Interviewer: The target is a MarR family DNA-binding transcriptional regulator from Primorskyibacter, with this sequence: MSKSTTTDFARIIVNAFSLQSAITSNKMLADKGLTTAGWLVLRRLANKEDLSVAALGRAFSLTRQRMFQIVNRLAEKGYVELKINEDEKRARKVLLTAAGRTVLQGVEKELTVLLGDTLSELPEKSMEKSARVLRKLTDTVAGNKTEKAES

The starting minibinder is: SNDPRDNEDQVELFRAGFTNALNEAIEKDKEELKEADGDDAEEIKKDIKTLRDYLVLNKKFHKFLKKYMKKHGMTTVTPSQFEEIVKKFI

In silico complex, binder last:
């Protein structure tokens, strides 16, 4: 792996961590009743519907027990619901509710402003990859999937 | 006002989010490659290779980070600490 690749990686991952830390410390998540973990789970569900608690745990490298705690807190807020398929032997699917989609859209709107400020502070040309990766940290992709089905 | 248990998951949550962002950037490049030709296609292919190298580096860095945190009795890292640890990794 080239020296420039590792130098660029170092810059990108430091910027990504700083952005996520800024998001986590910002009141916008707390004002919506979300932790960082809750926000990331909602974002994953917006991208891939009908994930089980076990599948979510694997995606985040968290135990099923820890993921179940996160999902239950989201359900208490009305952002997700657990669907039980009796024919599939208690396979529990986690479904994003309309309220969950709405809160994600609100977060995405505020993060677009935050990302713009972060990008304007980055050094110029080697940051195209940084900008693309950082933008993906803020994007909600499930809207694309739903919109494609609509068209 | 953060839940202390959410702080326990900090680096795992970051790893998962960063991995997802890299994978999504690769998928966007693959879509653009379908309509690209000549020099544009070669540049996109080079970019995909670089992003795949970042996935490899992220996996290696995460192992290094977890080992470093265990050695120093850390459960979370600040942005400044993270940057210093990245510098030690490269």
């Amino acid at each position: 792996m080239s020296k420039s690749t590792t130098t660029d990686f170092a810059r990108i991952i430091v910027n990504a961590f700083s952005l996520q830390s800024a998001i986590t410390s910002n009141k916008m998540l707390a004002d919506k009743g979300l932790t960082t973990a809750g926000w990331l789970v909602l974002r994953r569900l917006a991208n891939k519907e009908d994930l089980s608690v076990a599948a979510l745990g694997r995606a985040f490298s968290l135990t099923r027990q820890r993921m179940f705690q996160i999902v239950n807190r989201l359900a208490e807020k009305g952002y997700v619901e657990l669907k039980i398929n009796e024919d599939e032997k208690r396979a529990r699917k986690v479904l994003l509710t309309a309220a969950g989609r709405t809160v994600l859209q609100g977060v995405e709107k505020e993060l677009t402003v935050l990302l713009g400020d972060t990008l304007s502070e980055l050094p110029e040309k080697s940051m195209e990859k940084s900008a693309r990766v950082l933008r993906k940290l803020t994007d909600t992709v499930a809207g694309n999937k739903t919109e494609k089905a609509e068209s | 006002s953060n839940d202390p248990r959410d702080n326990e998951d900090q680096v795992e949550l970051f790893r998962a989010g960063f991995t997802n962002a890299l994978n999504e950037a690769i998928e966007k490049d693959k879509e653009e490659l379908k309509e690209a030709d000549g020099d544009d296609a070669e540049e996109i292919k080079k970019d995909i290779k670089t992003l795949r190298d970042y996935l490899v580096l992220n996996k290696k860095f995460h192992k290094f980070l977890k080992k470093y945190m265990k050695k120093h009795g850390m459960t979370t890292v600040t942005p400044s600490q993270f940057e210093e640890i990245v510098k030690k990794f490269i």

Designer: Every structure here is predicted, and every binding outcome is inferred from those models, not measured.

Interviewer: What does D29L+T50L+Y54F do to the binder?

Designer: Predicted binding is unchanged, so the starting design remains the current lead. In helix 1, D29L trades a salt bridge with target R132 for packing against target K136. In helix 2, positions 50 and 54 both leave target K129, with L50 meeting target T5 and F54 staying on target F9 and I12. Together, these greasier side chains bring no evident advantage.

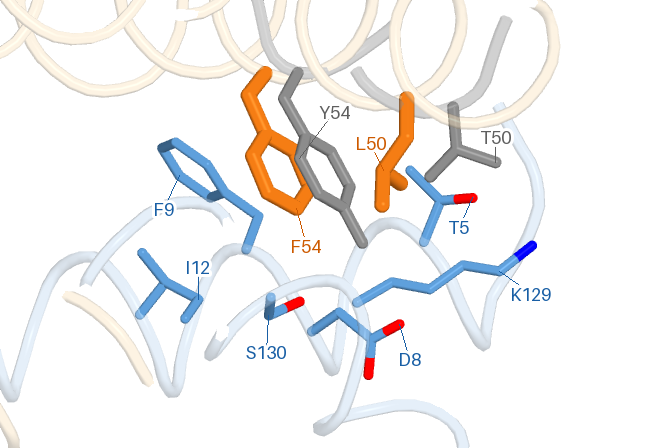
Y54F and T50L near target T5, F9, I12 and K129, with old side chains gray, new ones orange and target residues blue. Each close-up shows one of several predicted models, with close polar atoms joined by dashes; the description keeps to bonds found in a majority of the models.

Interviewer: What about L13I, in helix 1?

Designer: It leaves predicted binding about the same and is not kept. Leucine rests against target A37, L40 and F60, while isoleucine, which branches closer to the backbone, retains only A37. The lost packing has no apparent cost.

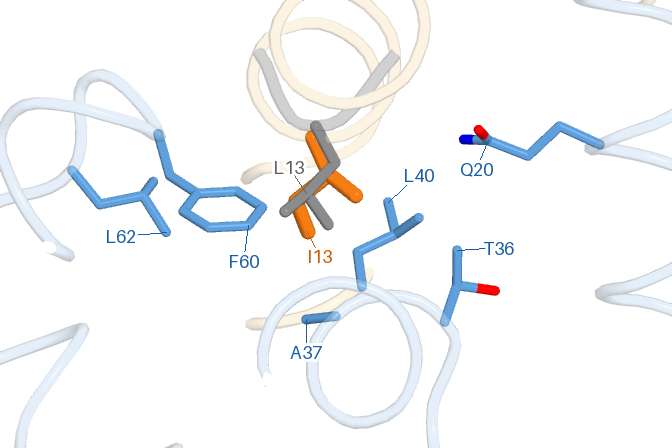
L13I beside target A37, L40 and F60.

Interviewer: And D29L by itself?

Designer: Predicted binding is again unchanged, and D29 stays. The salt bridge to target R132 disappears, and leucine only grazes target K136. Binder E43 now pairs with that arginine, which may compensate.

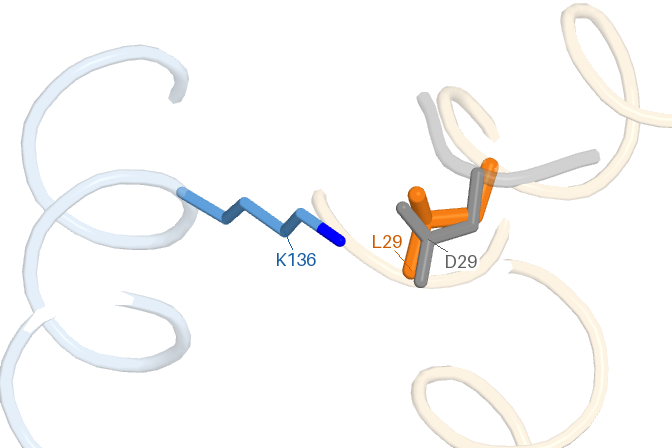
D29L near target K136, with the old binder laid onto the new pose.

Interviewer: How does D47E fare, in helix 2?

Designer: There is no real change in predicted binding, so it is set aside. Aspartate forms salt bridges with target K129 and R132, whereas the longer glutamate simply lies against R132. Those charge pairs appear dispensable.

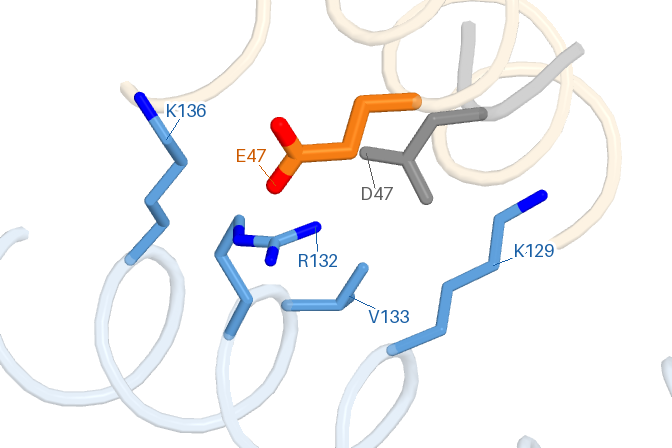
D47E near target K129 and R132.

Interviewer: What happens with D3E+A21F+N58L?

Designer: Predicted binding is greatly improved, and this variant becomes the current lead. In helix 1, alanine reaches only target K136 and L137, while the phenylalanine ring also reaches R43 and V133. In the opening loop, D3E loses a salt bridge with target R73. In helix 2, N58L puts a nonpolar side chain against the same target residue, F9. Binder D6 also gains hydrogen bonds to target T36. The ring is a plausible contributor, but this variant cannot separate the substitutions.

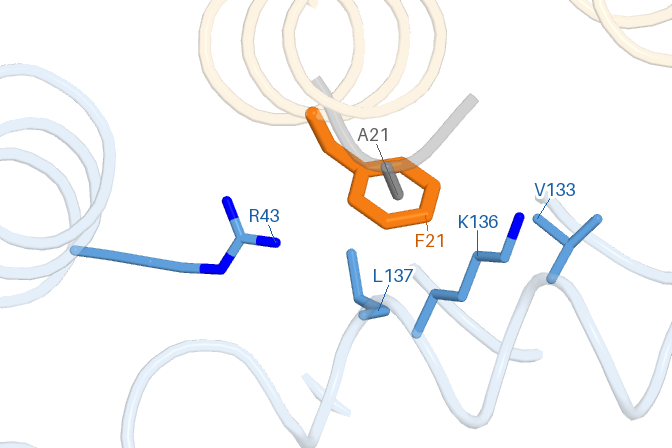
A21F among target R43, V133, K136 and L137.

Interviewer: From that lead, what does F18D+E24D+F82I do?

Designer: It sharply reduces predicted binding and is dropped. In helix 1, F18 covers target I12, I13 and A16, and aspartate gives up that nonpolar patch. In helix 3, F82I keeps target V14 and F17 but loses target I13. Binder D24 gains a salt bridge with target R44 in place of packing against N47. Lost hydrophobic coverage probably outweighs the new charge pair, though no substitution can be blamed alone.

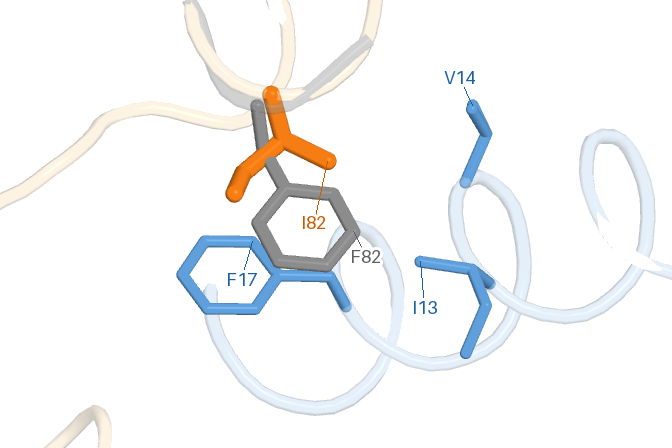
F82I beside target I13, V14 and F17.

Interviewer: And E8K+F14E+F82P?

Designer: Predicted binding is greatly reduced, and the current lead stands. The binder cannot be placed reliably, so its new contacts are unknown. In the lead, E8 pairs with target R66, F14 lies against target I13, A16, F17 and Q20, and F82 shares that patch. Reversing a charge, putting an acid on a nonpolar surface and introducing proline into a helix could each do harm.

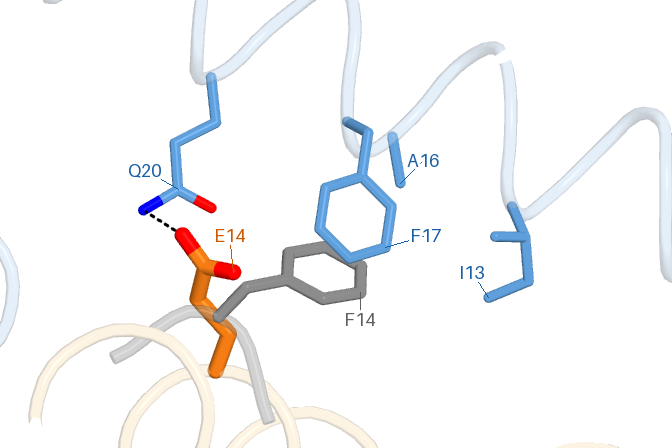
F14E with target I13, A16, F17 and Q20.

Interviewer: What does Q10D do in helix 1?

Designer: Predicted binding holds steady, and Q10 is retained. Glutamine leans on target F17, while the aspartate variant makes a backbone hydrogen bond to target Q20. The exchange seems roughly even.

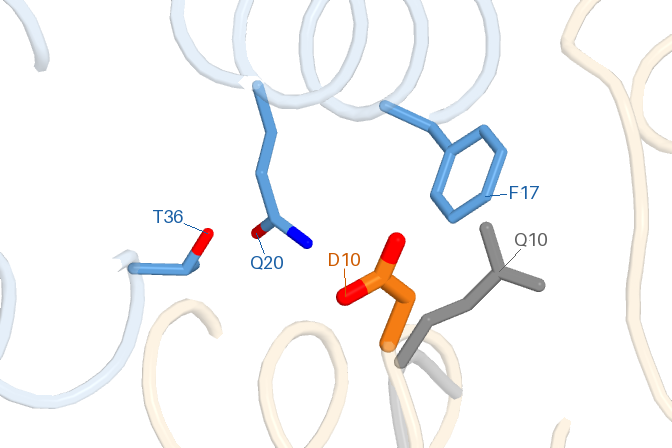
Q10D near target F17, Q20 and T36.

Interviewer: How about P4H+P79K+V86L?

Designer: With predicted binding unchanged, none is carried forward. In the opening loop, P4H loses contact with target G33. In helix 3, lysine settles against target S18, which proline only brushes, and L86 keeps target A10 and I13 but loses V14. Elsewhere, binder R15, A16 and T19 gain contacts with target S61, L62 and F60, respectively. Gains and losses may cancel.

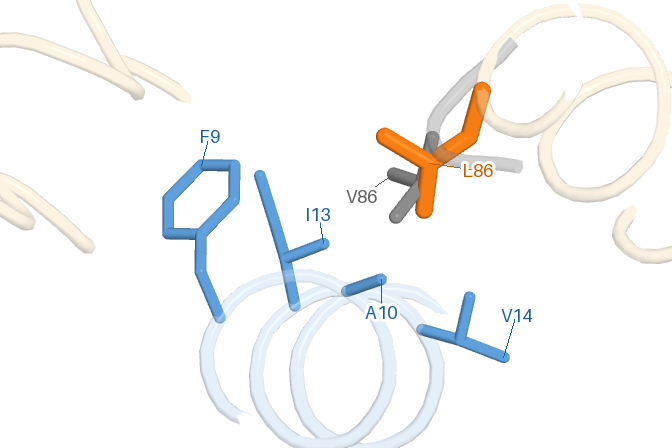
V86L beside target F9, A10, I13 and V14.

Interviewer: What about P79R+F82M+F89Y, all in helix 3?

Designer: This variant reduces predicted binding and is discarded. R79 gains a hydrogen bond to target S18, but M82 holds only target F17, where phenylalanine also covers I13 and V14. Y89 loses a faint contact with target F9. A flexible methionine may be a poor replacement for the broad ring, although its effect is not isolated.

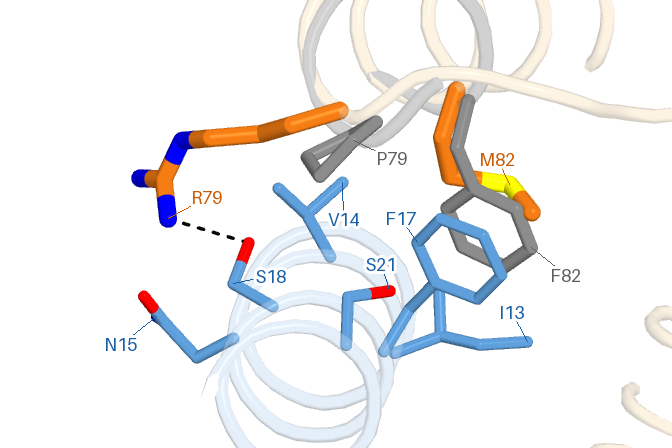
P79R and F82M near target I13, V14, F17 and S18.

Interviewer: What happens with the reversion F21A?

Designer: Predicted binding is reduced by a wide margin, so F21 stays. Alanine keeps target L137 but no longer reaches R43, V133 or K136. As the only substitution, it shows that phenylalanine matters in this lead, probably because the ring spans nonpolar side chains and the carbon-rich stems of arginine and lysine.

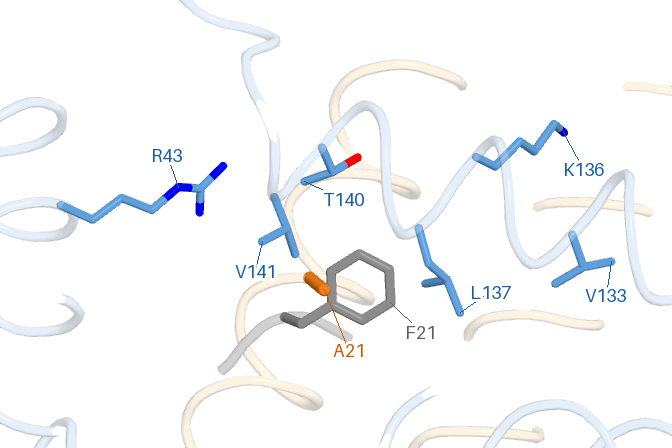
F21A among target R43, V133, K136 and L137.

Interviewer: And V86I, in helix 3?

Designer: It makes no appreciable difference to predicted binding, and valine remains. Packing shifts from target A10, I13 and V14 to F9 and A10. Taken with the earlier leucine variant, this suggests that several branched nonpolar side chains fit here.

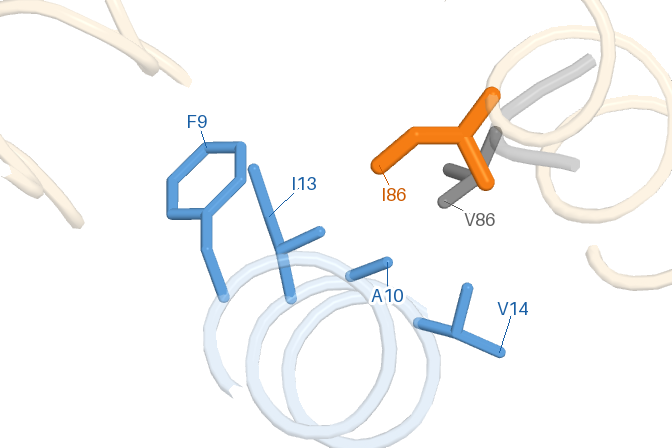
V86I beside target F9, A10, I13 and V14.

Interviewer: How does E3P+E8S+L13F fare?

Designer: Predicted binding is strongly reduced, so the current lead is kept. P3 loses a glancing contact with target R73, and S8 gives up the salt bridge to target R66 and packing against L62. At binder position 13, phenylalanine keeps target A37 but exchanges T36 and L40 for L62. The ring may fit poorly, or the lost charge pair may matter, or both.

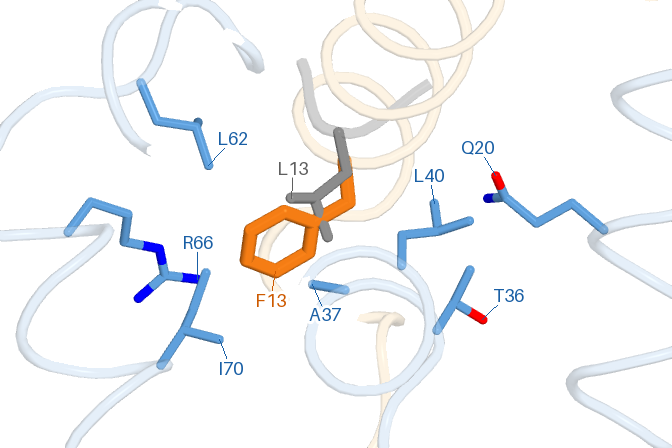
L13F near target T36, A37, L40 and L62.

Interviewer: What does L13I do on this lead?

Designer: Here predicted binding is improved, and the variant becomes the current lead. Isoleucine keeps target T36 and A37 and releases L40, while binder D6 loses its hydrogen bonds to target T36. Binder R15 gains a hydrogen bond to the backbone of target S61, and binder A16 and T19 meet target L62 and F60.

Helix 1 may sit more favorably, but those same contacts appear with P4H+P79K+V86L without benefit, so they are not a full explanation. Since L13I is neutral in the starting design, its value seems to depend on the surrounding sequence.

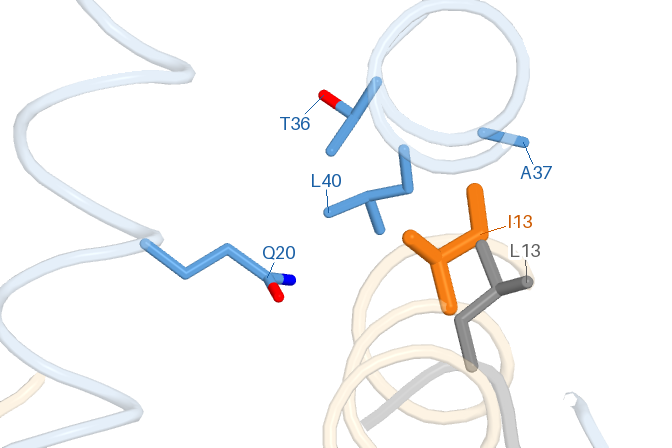
L13I beside target Q20, T36, A37 and L40.

Interviewer: And Q10M+F14V+E83M?

Designer: Predicted binding is reduced, and the variant is not adopted. M10 extends from target F17 to Q20 and T24, and M83 touches target V14 as glutamate does. The smaller valine at binder position 14 loses target A16, as does binder F18. Thinner coverage there is a plausible cause, though the substitutions are not separated.

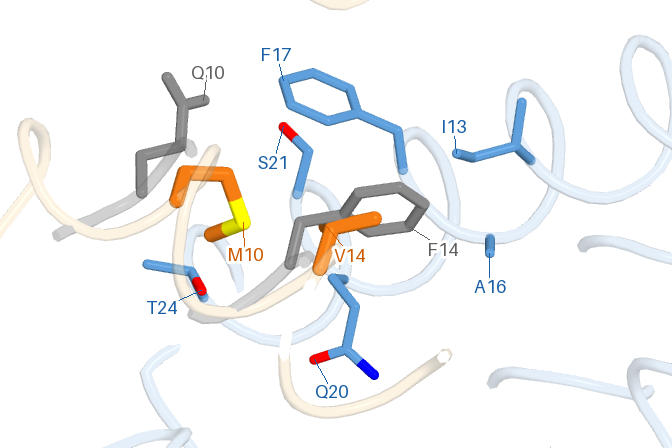
F14V and Q10M near target I13, A16, F17, Q20 and T24.

Interviewer: Which design comes out best overall?

Designer: The one carrying D3E+L13I+A21F+N58L, with predicted binding greatly improved over the start. Its sequence is: SNEPRDNEDQVEIFRAGFTNFLNEAIEKDKEELKEADGDDAEEIKKDIKTLRDYLVLLKKFHKFLKKYMKKHGMTTVTPSQFEEIVKKFI

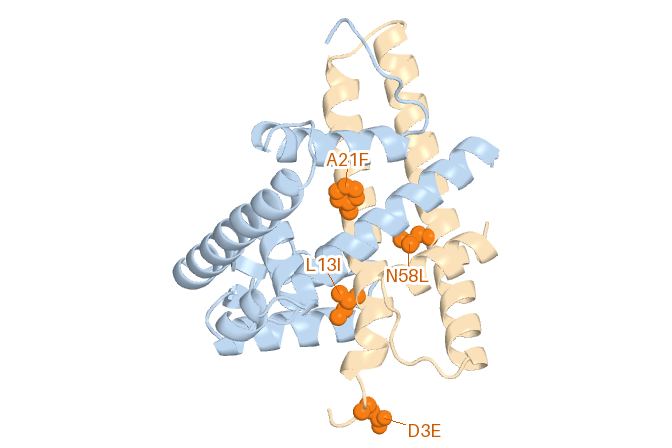
The whole final complex, with the target pale blue, the binder pale orange and side chains that differ from the start as orange spheres.

Interviewer: What does this target want from a binder?

Designer: The predictions favor broad hydrophobic coverage of the target helix bearing F9, I12, I13, V14, A16 and F17. Binder F14, F18 and F82 supply aromatic rings there, supported by Y54, L57, L58, F61 and a branched nonpolar residue at 86. Every variant that replaces one of those three rings has reduced predicted binding, though always alongside other substitutions.

Single substitutions support phenylalanine over alanine at binder position 21 and, once D3E+A21F+N58L is present, isoleucine at 13 against target T36 and A37. F21 is not among the clear contacts in the final model, however, so its role there is less certain. Polar contacts accompany the packing, with binder R15, N20 and N23 hydrogen bonding to the target backbone at S61 or A59, and binder E27 pairing with target R44.

The predictions argue against shrinking the aromatic anchors or replacing them with acids or proline, and they suggest caution with a ring at binder position 13. The starting salt bridges from binder positions 29 and 47 appear to matter much less than keeping the target's nonpolar surface covered.